Design review of a minibinder against a bacterial HTH araC/xylS-type domain-containing protein

Target sequence: MRCFDSGELKEYGIPNIEQIAEKLGVSKRYLSDTLKKETGKTSSEHLQRYLIDESKNILLNPAKTVSDVAYELGFEYPPYFSRLFKKKEGISPSGYRELYRMN

Starting binder, 69 residues: MSAAEKARKLMEEAAKKGELDNDFVAKVLKEFIKEIRSSKLSPEEKVKNIIRLLLQMYNFVEKYEKANQ

The predicted pose of the binder on its target:
């Protein structure tokens, strides 16, 4: 199973930092340095954290499946979203929903 | 209004005028990154806002390019 990094994000529908830089007319180094200066973490780590954090509020909507949430965030392959979520949060998206919905 | 929403509106206006190109997009991005970085937000919130800006501008340009192919 592939881990999240800049190349693997592209394969699952999420642009990596290189693709973003090219599309927006700036250098990859400009974006990477900008993000790293704020927290010392890589662009891939920031993208992953942003997407997982955004997913949490959407997951609490009972009308949406886990696949619906993944597609809404731009993932073209929901099982990859679930694996990334579990890697970052320690529990699956379904487990997160169950835990925080009951509370 | 968020930097990402401000950027989107500027790009929409430029697209209507036929003035949306790489130089304009890069200028808008750099201006709003500068705005976010000079704010009083925490480093984590600055990164969150920069990522949101990047993804929303990327999606806009991608959609614009597909519509004009």
């Amino acid at each position: 199973m592939r881990c999240f990094d800049s190349g693997e994000l592209k394969e699952y529908g999420i642009p990596n930092i290189e693709q973003i830089a090219e599309k927006l007319g700036v250098s990859k180094r400009y974006l990477s340095d900008t993000l790293k200066k704020e927290t010392g973490k890589t662009s891939s780590e920031h993208l992953q954290r942003y997407l997982i954090d955004e997913s949490k509020n959407i997951l609490l909507n009972p009308a949406k499946t886990v696949s619906d949430v993944a597609y809404e965030l731009g993932f073209e392959y929901p099982p990859y979203f679930s694996r990334l979520f579990k890697k970052k949060e320690g529990i699956s998206p379904s487990g997160y929903r169950e835990l925080y919905r009951m509370n | 209004m968020s930097a990402a929403e401000k950027a989107r509106k500027l790009m929409e206006e430029a697209a209507k005028k036929g003035e949306l190109d790489n130089d304009f997009v890069a200028k808008v991005l750099k201006e709003f990154i500068k705005e976010i970085r000079s704010s009083k937000l925490s480093p984590e919130e600055k990164v969150k806002n920069i990522i949101r800006l990047l993804l929303q501008m990327y999606n806009f340009v991608e959609k614009y390019e597909k519509a004009n192919q």

The site on this araC/xylS-type protein is mostly helical. Binder helix 3 lies along a hydrophobic strip that includes target I20, L24, L31, L35 and Y50, while helix 2 covers target L24 to V26 and Y30. Charges flank the strip: target K23 pairs with binder E62 and E65, and target E38 with binder R37. All structures and binding outcomes here are computed, and none is measured. Each round makes substitutions in the incumbent, the best binder so far.

Round 1 changes L to F at position 29 and R to V at position 37, and predicted affinity falls sharply. In helix 2 of the incumbent, L29 rests against target L24 and V26, and R37 forms a salt bridge with target E38, though it also lies near target K37. Valine cannot keep that bridge and phenylalanine may crowd its neighbours, but the variant has no reliable bound structure to confirm either idea.

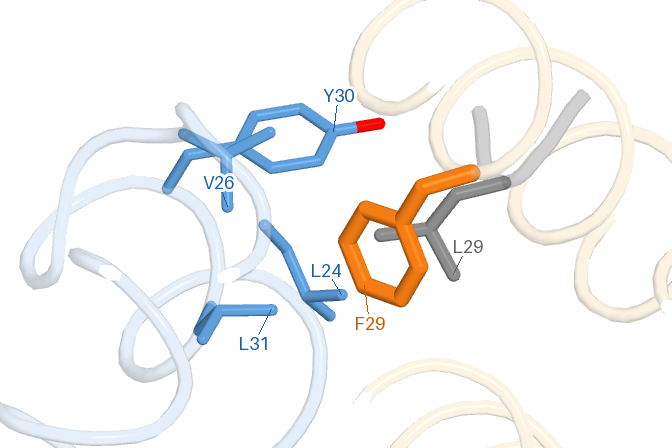
L to F at position 29, with the old side chain in gray, the new one in orange and target L24, V26, Y30 and L31 in blue. Dashes in these pictures mark polar contacts in a single prediction; a bond that most other predictions lack is treated as absent in the text.

Round 2, with P to L at position 43 and L to G at position 54, comes out behind in the prediction. Both sit in helix 3. L43 gains contact with target E38 and T39, but G54 only grazes the surface where leucine met target I20 and L31. Glycine probably leaves a hollow in the interface and may also loosen the helix.

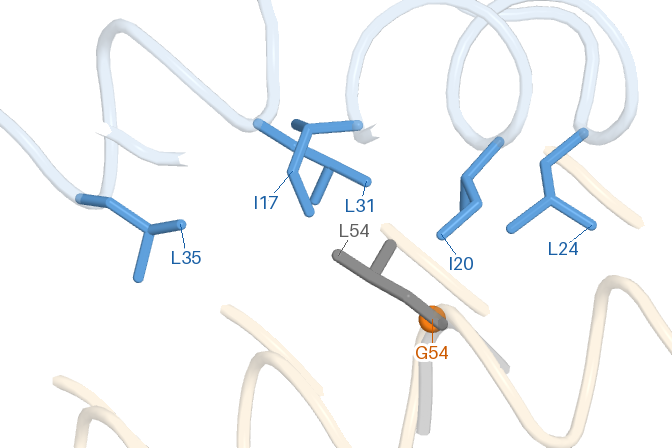
L to G at position 54, with target I17, I20, L24, L31 and L35.

Round 3 combines L to K at position 29, K to M at position 30 and R to Q at position 37, giving a far poorer predicted binder. It cannot be placed on the target with confidence. Plausible costs are a long, charged side chain beside target L24 and V26 and the loss of the charge that paired with target E38.

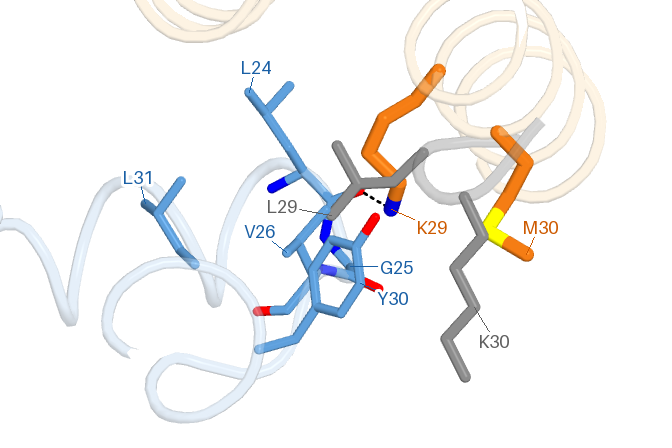
L to K at position 29 and K to M at position 30, with target L24, G25, V26, Y30 and L31.

Round 4 brings N to F at position 22, V to H at position 47 and R to M at position 52, and is predicted to destabilize the complex. F22 reaches target G25, but H47 trades target H46 for T39, and M52 gives up the arginine's contact with target Y50. Binder I50 also leaves target L35, which suggests that this stretch of helix 3 is less well seated.

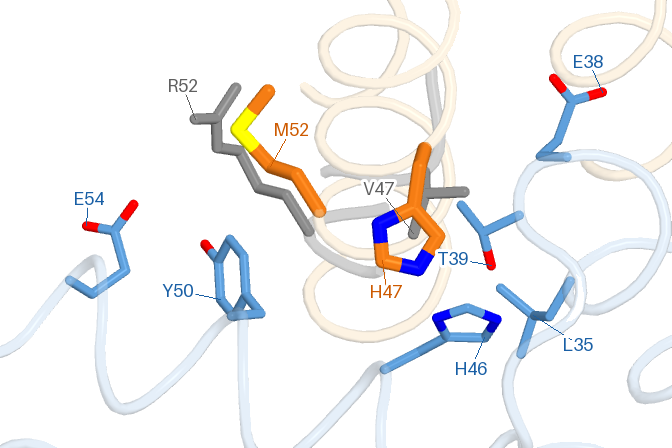
V to H at position 47 and R to M at position 52, with target L35, E38, T39, H46 and Y50.

In round 5, I to F at position 33 and Y to W at position 58 lower predicted affinity. F33 keeps target Y30 and adds V26, while W58 keeps target I20 and K23 but loses P15. The bridge from binder R37 to target E38 also disappears. The larger rings may shift the binder enough to disturb contacts beyond their own.

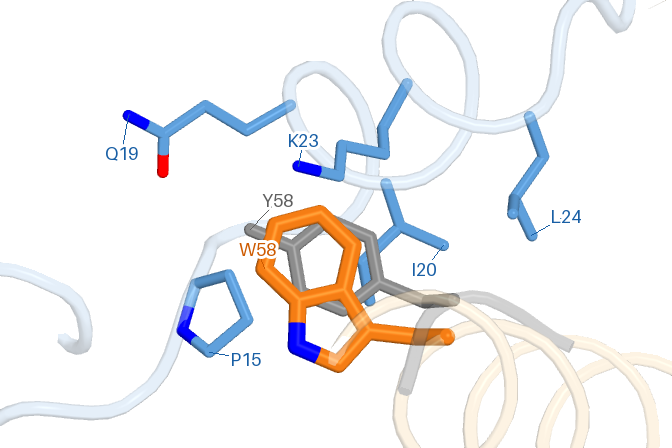
Y to W at position 58, with target P15, Q19, I20, K23 and L24.

Round 6 tries L to Y at position 29 and K to M at position 30, and the result is a poorer predicted binder. The tyrosine touches target V26, Y30 and L31 but no longer L24, while methionine stays against target Y30 as lysine did. Fitting a bulky ring and its hydroxyl here may be costly, though the contacts offer no clear explanation.

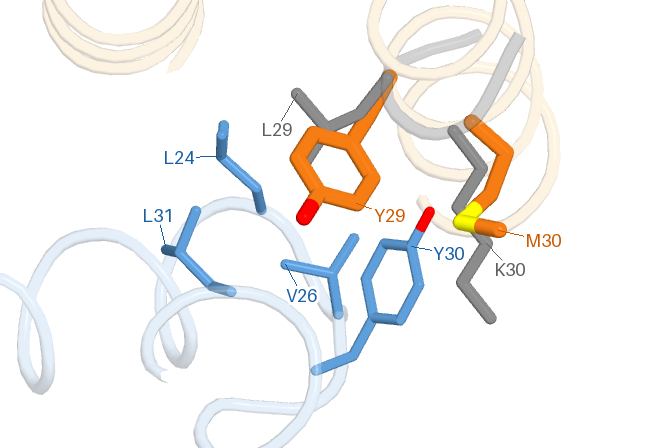
L to Y at position 29 and K to M at position 30, with target L24, V26, Y30 and L31.

Round 7, K to Y at position 30 with L to P at position 55, comes out far behind in the prediction. The original residues lie against target Y30 and Y50 respectively, and the variant finds no dependable binding arrangement. Proline is the likelier cause, since it cannot donate the backbone hydrogen bond needed in the middle of helix 3.

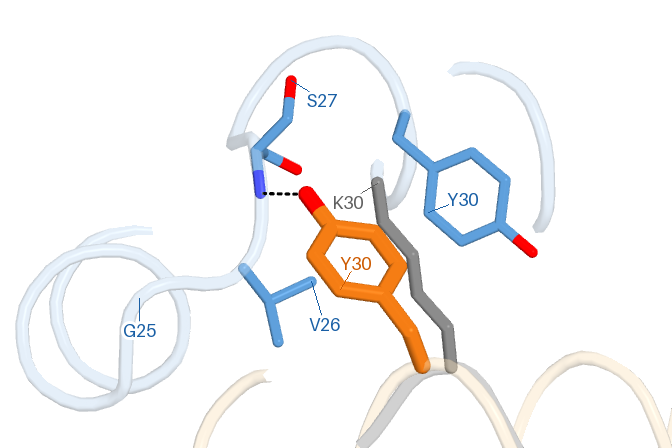
K to Y at binder position 30, with target G25, V26, S27 and Y30.

Round 8 changes V to I at position 25 and N to V at position 59, and predicted affinity rises sharply. I25 meets target L24 just as valine did. N59 had no lasting partner, whereas V59 nestles against target F4, E8 and Y12. Binder L55 and Q56 now reach target F4 too, and binder K63 pairs with target E8. A nonpolar side chain at 59 seems to extend the interface onto this aromatic patch, although neither substitution is tested alone. Both are carried into the new incumbent.

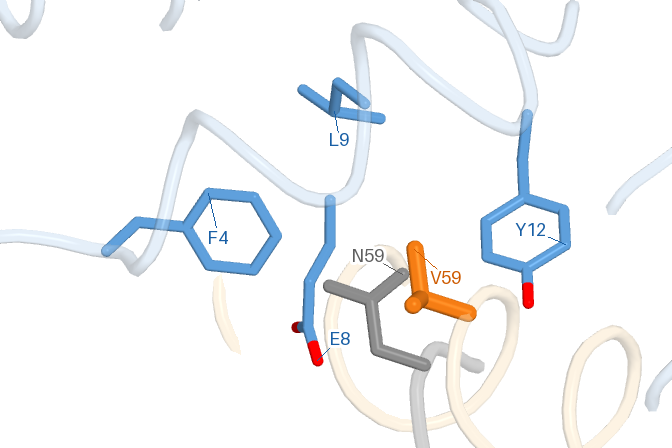
N to V at position 59, with target F4, E8, L9 and Y12.

Round 9 pairs V to I at position 47 with E to R at position 65 and is predicted to destabilize the complex greatly. I47 retains target E38 and H46 and adds L35. At position 65, a salt bridge with target K23 gives way to two positive charges side by side, and that repulsion is the more likely source of the loss.

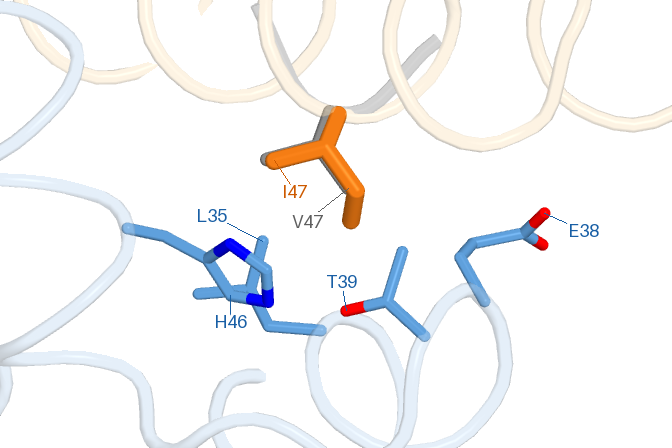
V to I at position 47, with target L35, E38, T39 and H46.

With A to E at position 26, L to I at position 54 and E to D at position 62, round 10 comes out behind in the prediction. E26 gains contact with target V26, and D62 preserves the bridge to target K23. I54 still meets target I20 but loses L31. Taken with the earlier glycine, this suggests that leucine's shape helps it span the two.

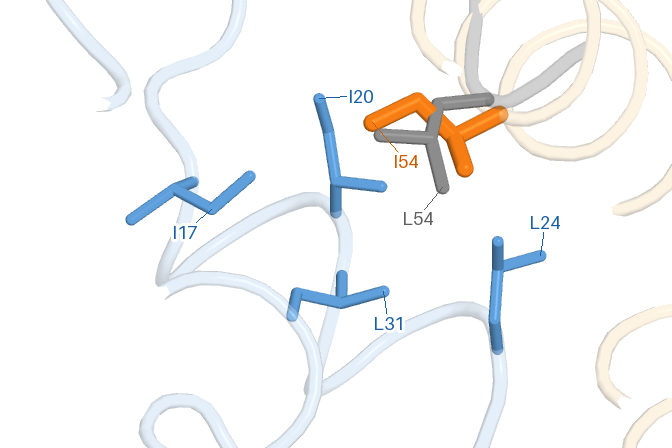
L to I at position 54, with target I17, I20, L24 and L31.

Round 11 makes I to M at position 50 and Q to L at position 56, leaving predicted affinity about level. M50 keeps target L35 and extends to T34 and E38, while L56 touches target F4 as glutamine did. The wider contact brings no evident benefit, and neither substitution is kept.

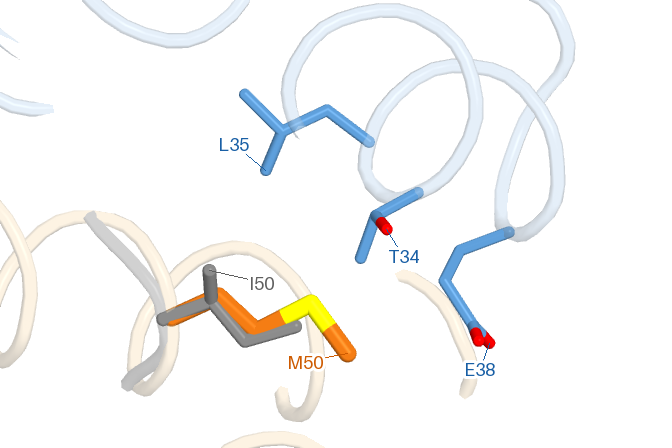
I to M at position 50, with target T34, L35 and E38.

In round 12, I to R at position 33 and V to A at position 61 yield a much poorer predicted binder. R33 stays on target Y30 and adds a hydrogen bond to target T34, and A61 still touches target K23. Elsewhere, binder L29 loses target L24, binder K30 loses target Y30, and binder K63 loses its bridge to target E8. The new hydrogen bond apparently cannot offset this wider disturbance.

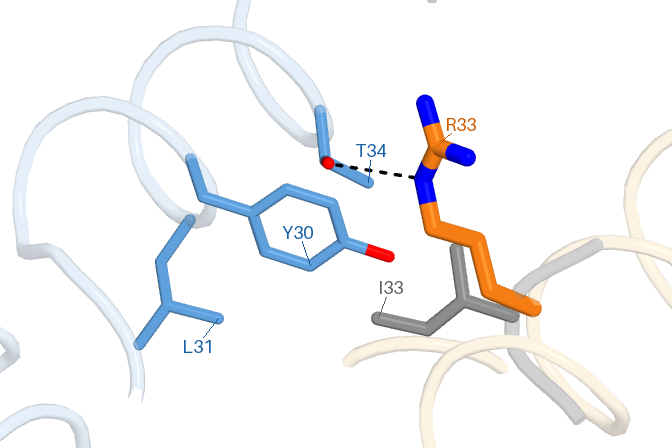
I to R at position 33, with target Y30, L31 and T34.

Round 13 introduces K to N at position 46 and I to L at position 51, and predicted affinity falls steeply. N46 makes a hydrogen bond to target E38, which lysine leaned against, and L51 has the same partners as isoleucine, target L35, H46 and Y50. The contacts do not explain this result.

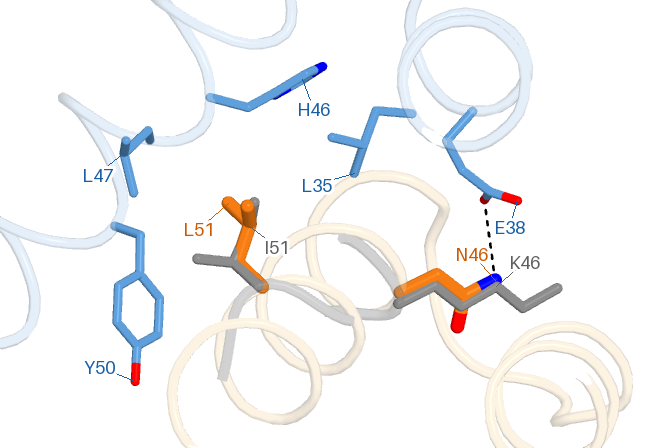
I to L at position 51 and K to N at position 46, with target L35, E38, H46, L47 and Y50.

Round 14 combines N to K at position 22, L to N at position 29 and Q to A at position 56, and comes out ahead in the prediction. Where N22 hardly reached the target, K22 lies along target K23 and hydrogen bonds to the backbone of target E22. N29 largely gives up leucine's contacts, and A56 remains against target F4. Further hydrogen bonds join the backbones of binder A26 and target L24, and binder R8 to the backbone of target C3. Smaller residues at 29 and 56 may let the binder settle closer, which would fit the earlier losses with F, K and Y at 29. All three substitutions pass into the new incumbent.

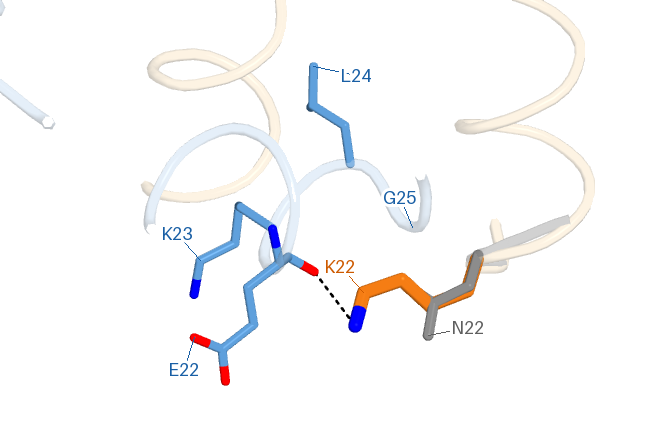
N to K at binder position 22, with target E22, K23, L24 and G25.

Round 15 applies P to G at position 43, I to T at position 51 and K to R at position 66, and predicted affinity falls. Position 43 stays at the margin, and R66 keeps the bridge to target E11. T51 holds target Y50 and gains L47 but loses L35 and H46, so a small polar residue may fill this largely nonpolar pocket less well.

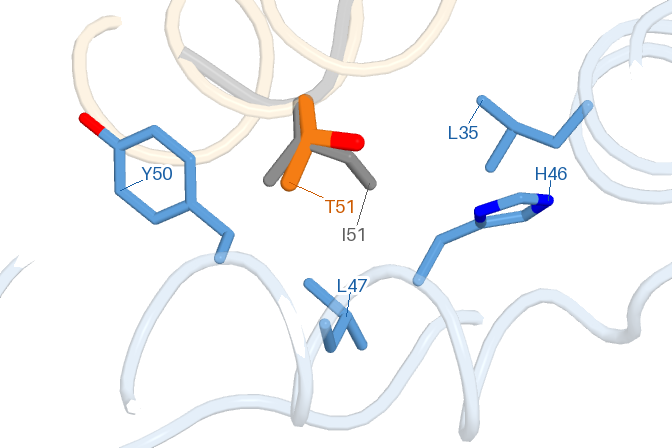
I to T at position 51, with target L35, H46, L47 and Y50.

Round 16, V to A at position 47 with E to A at position 62, roughly ties with the incumbent in the prediction. A47 keeps target H46 while losing L35 and E38, and A62 keeps target Y12 while losing the bridge to K23. These contacts appear dispensable, the bridge perhaps because binder E65 still pairs with the same lysine. The incumbent stays.

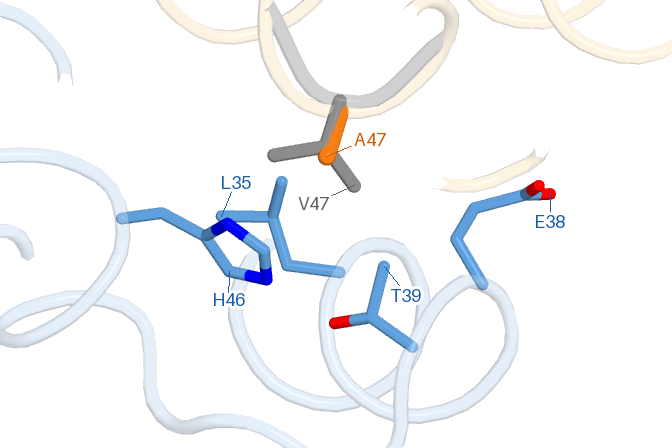
V to A at position 47, with target L35, E38, T39 and H46.

Round 17 changes K to R at position 30 and Y to F at position 58, and predicted affinity is essentially unchanged. R30 retains target V26 but leaves Y30. F58 meets target P15, Q19, I20 and K23 just as tyrosine did, suggesting that the hydroxyl adds little. Neither substitution is adopted.

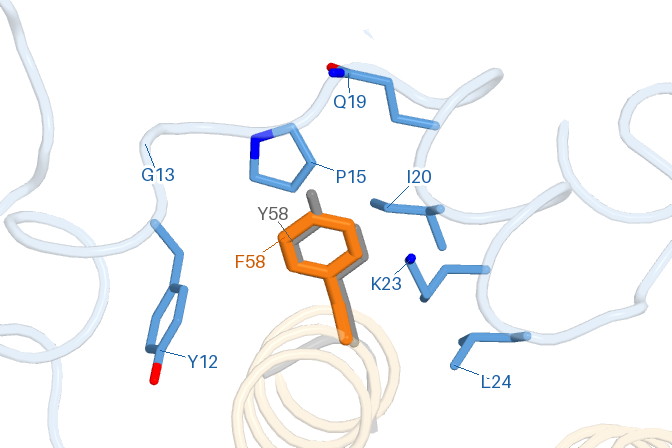
Y to F at position 58, with target residues including P15, Q19, I20 and K23.

The best design overall is the incumbent from round 14, a far better predicted binder than the start, with a confidently modelled interface. It carries I25 and V59 from round 8, together with K22, N29 and A56.

Final binder: MSAAEKARKLMEEAAKKGELDKDFIAKVNKEFIKEIRSSKLSPEEKVKNIIRLLLAMYVFVEKYEKANQ

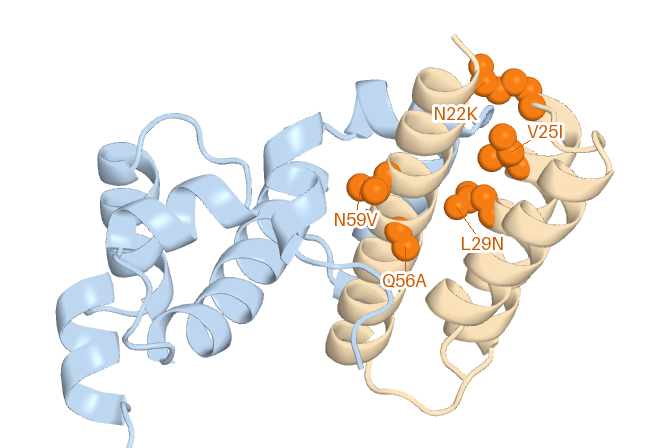
The whole final complex, with the target in pale blue, the binder in pale orange and side chains that differ from the start as orange spheres.

Because every round changes several residues, the preferences at single positions are inferences. The predictions favor a nonpolar face on binder helix 3: isoleucine at 51 against target L35, H46 and Y50, leucine at 54 across target I20 and L31, leucine at 55 between target F4 and Y50, and tyrosine or phenylalanine at 58 beside target P15. They favor extending that face toward target Y12 with valine at 59. Around it, they favor an acid at 65 for target K23, basic residues at 63 and 66 for target E8 and E11, and arginine at 37 for target E38. Helix 2 fares best with lysine at 22, isoleucine at 25 and 33, and a compact residue such as asparagine at 29.

There is latitude at binder positions 50 and 56, and alanine is tolerated at 47 and 62. The predictions argue against glycine or proline within helix 3, a positive charge at 65, tryptophan at 58, and aromatic or long, charged side chains at 29 and 33.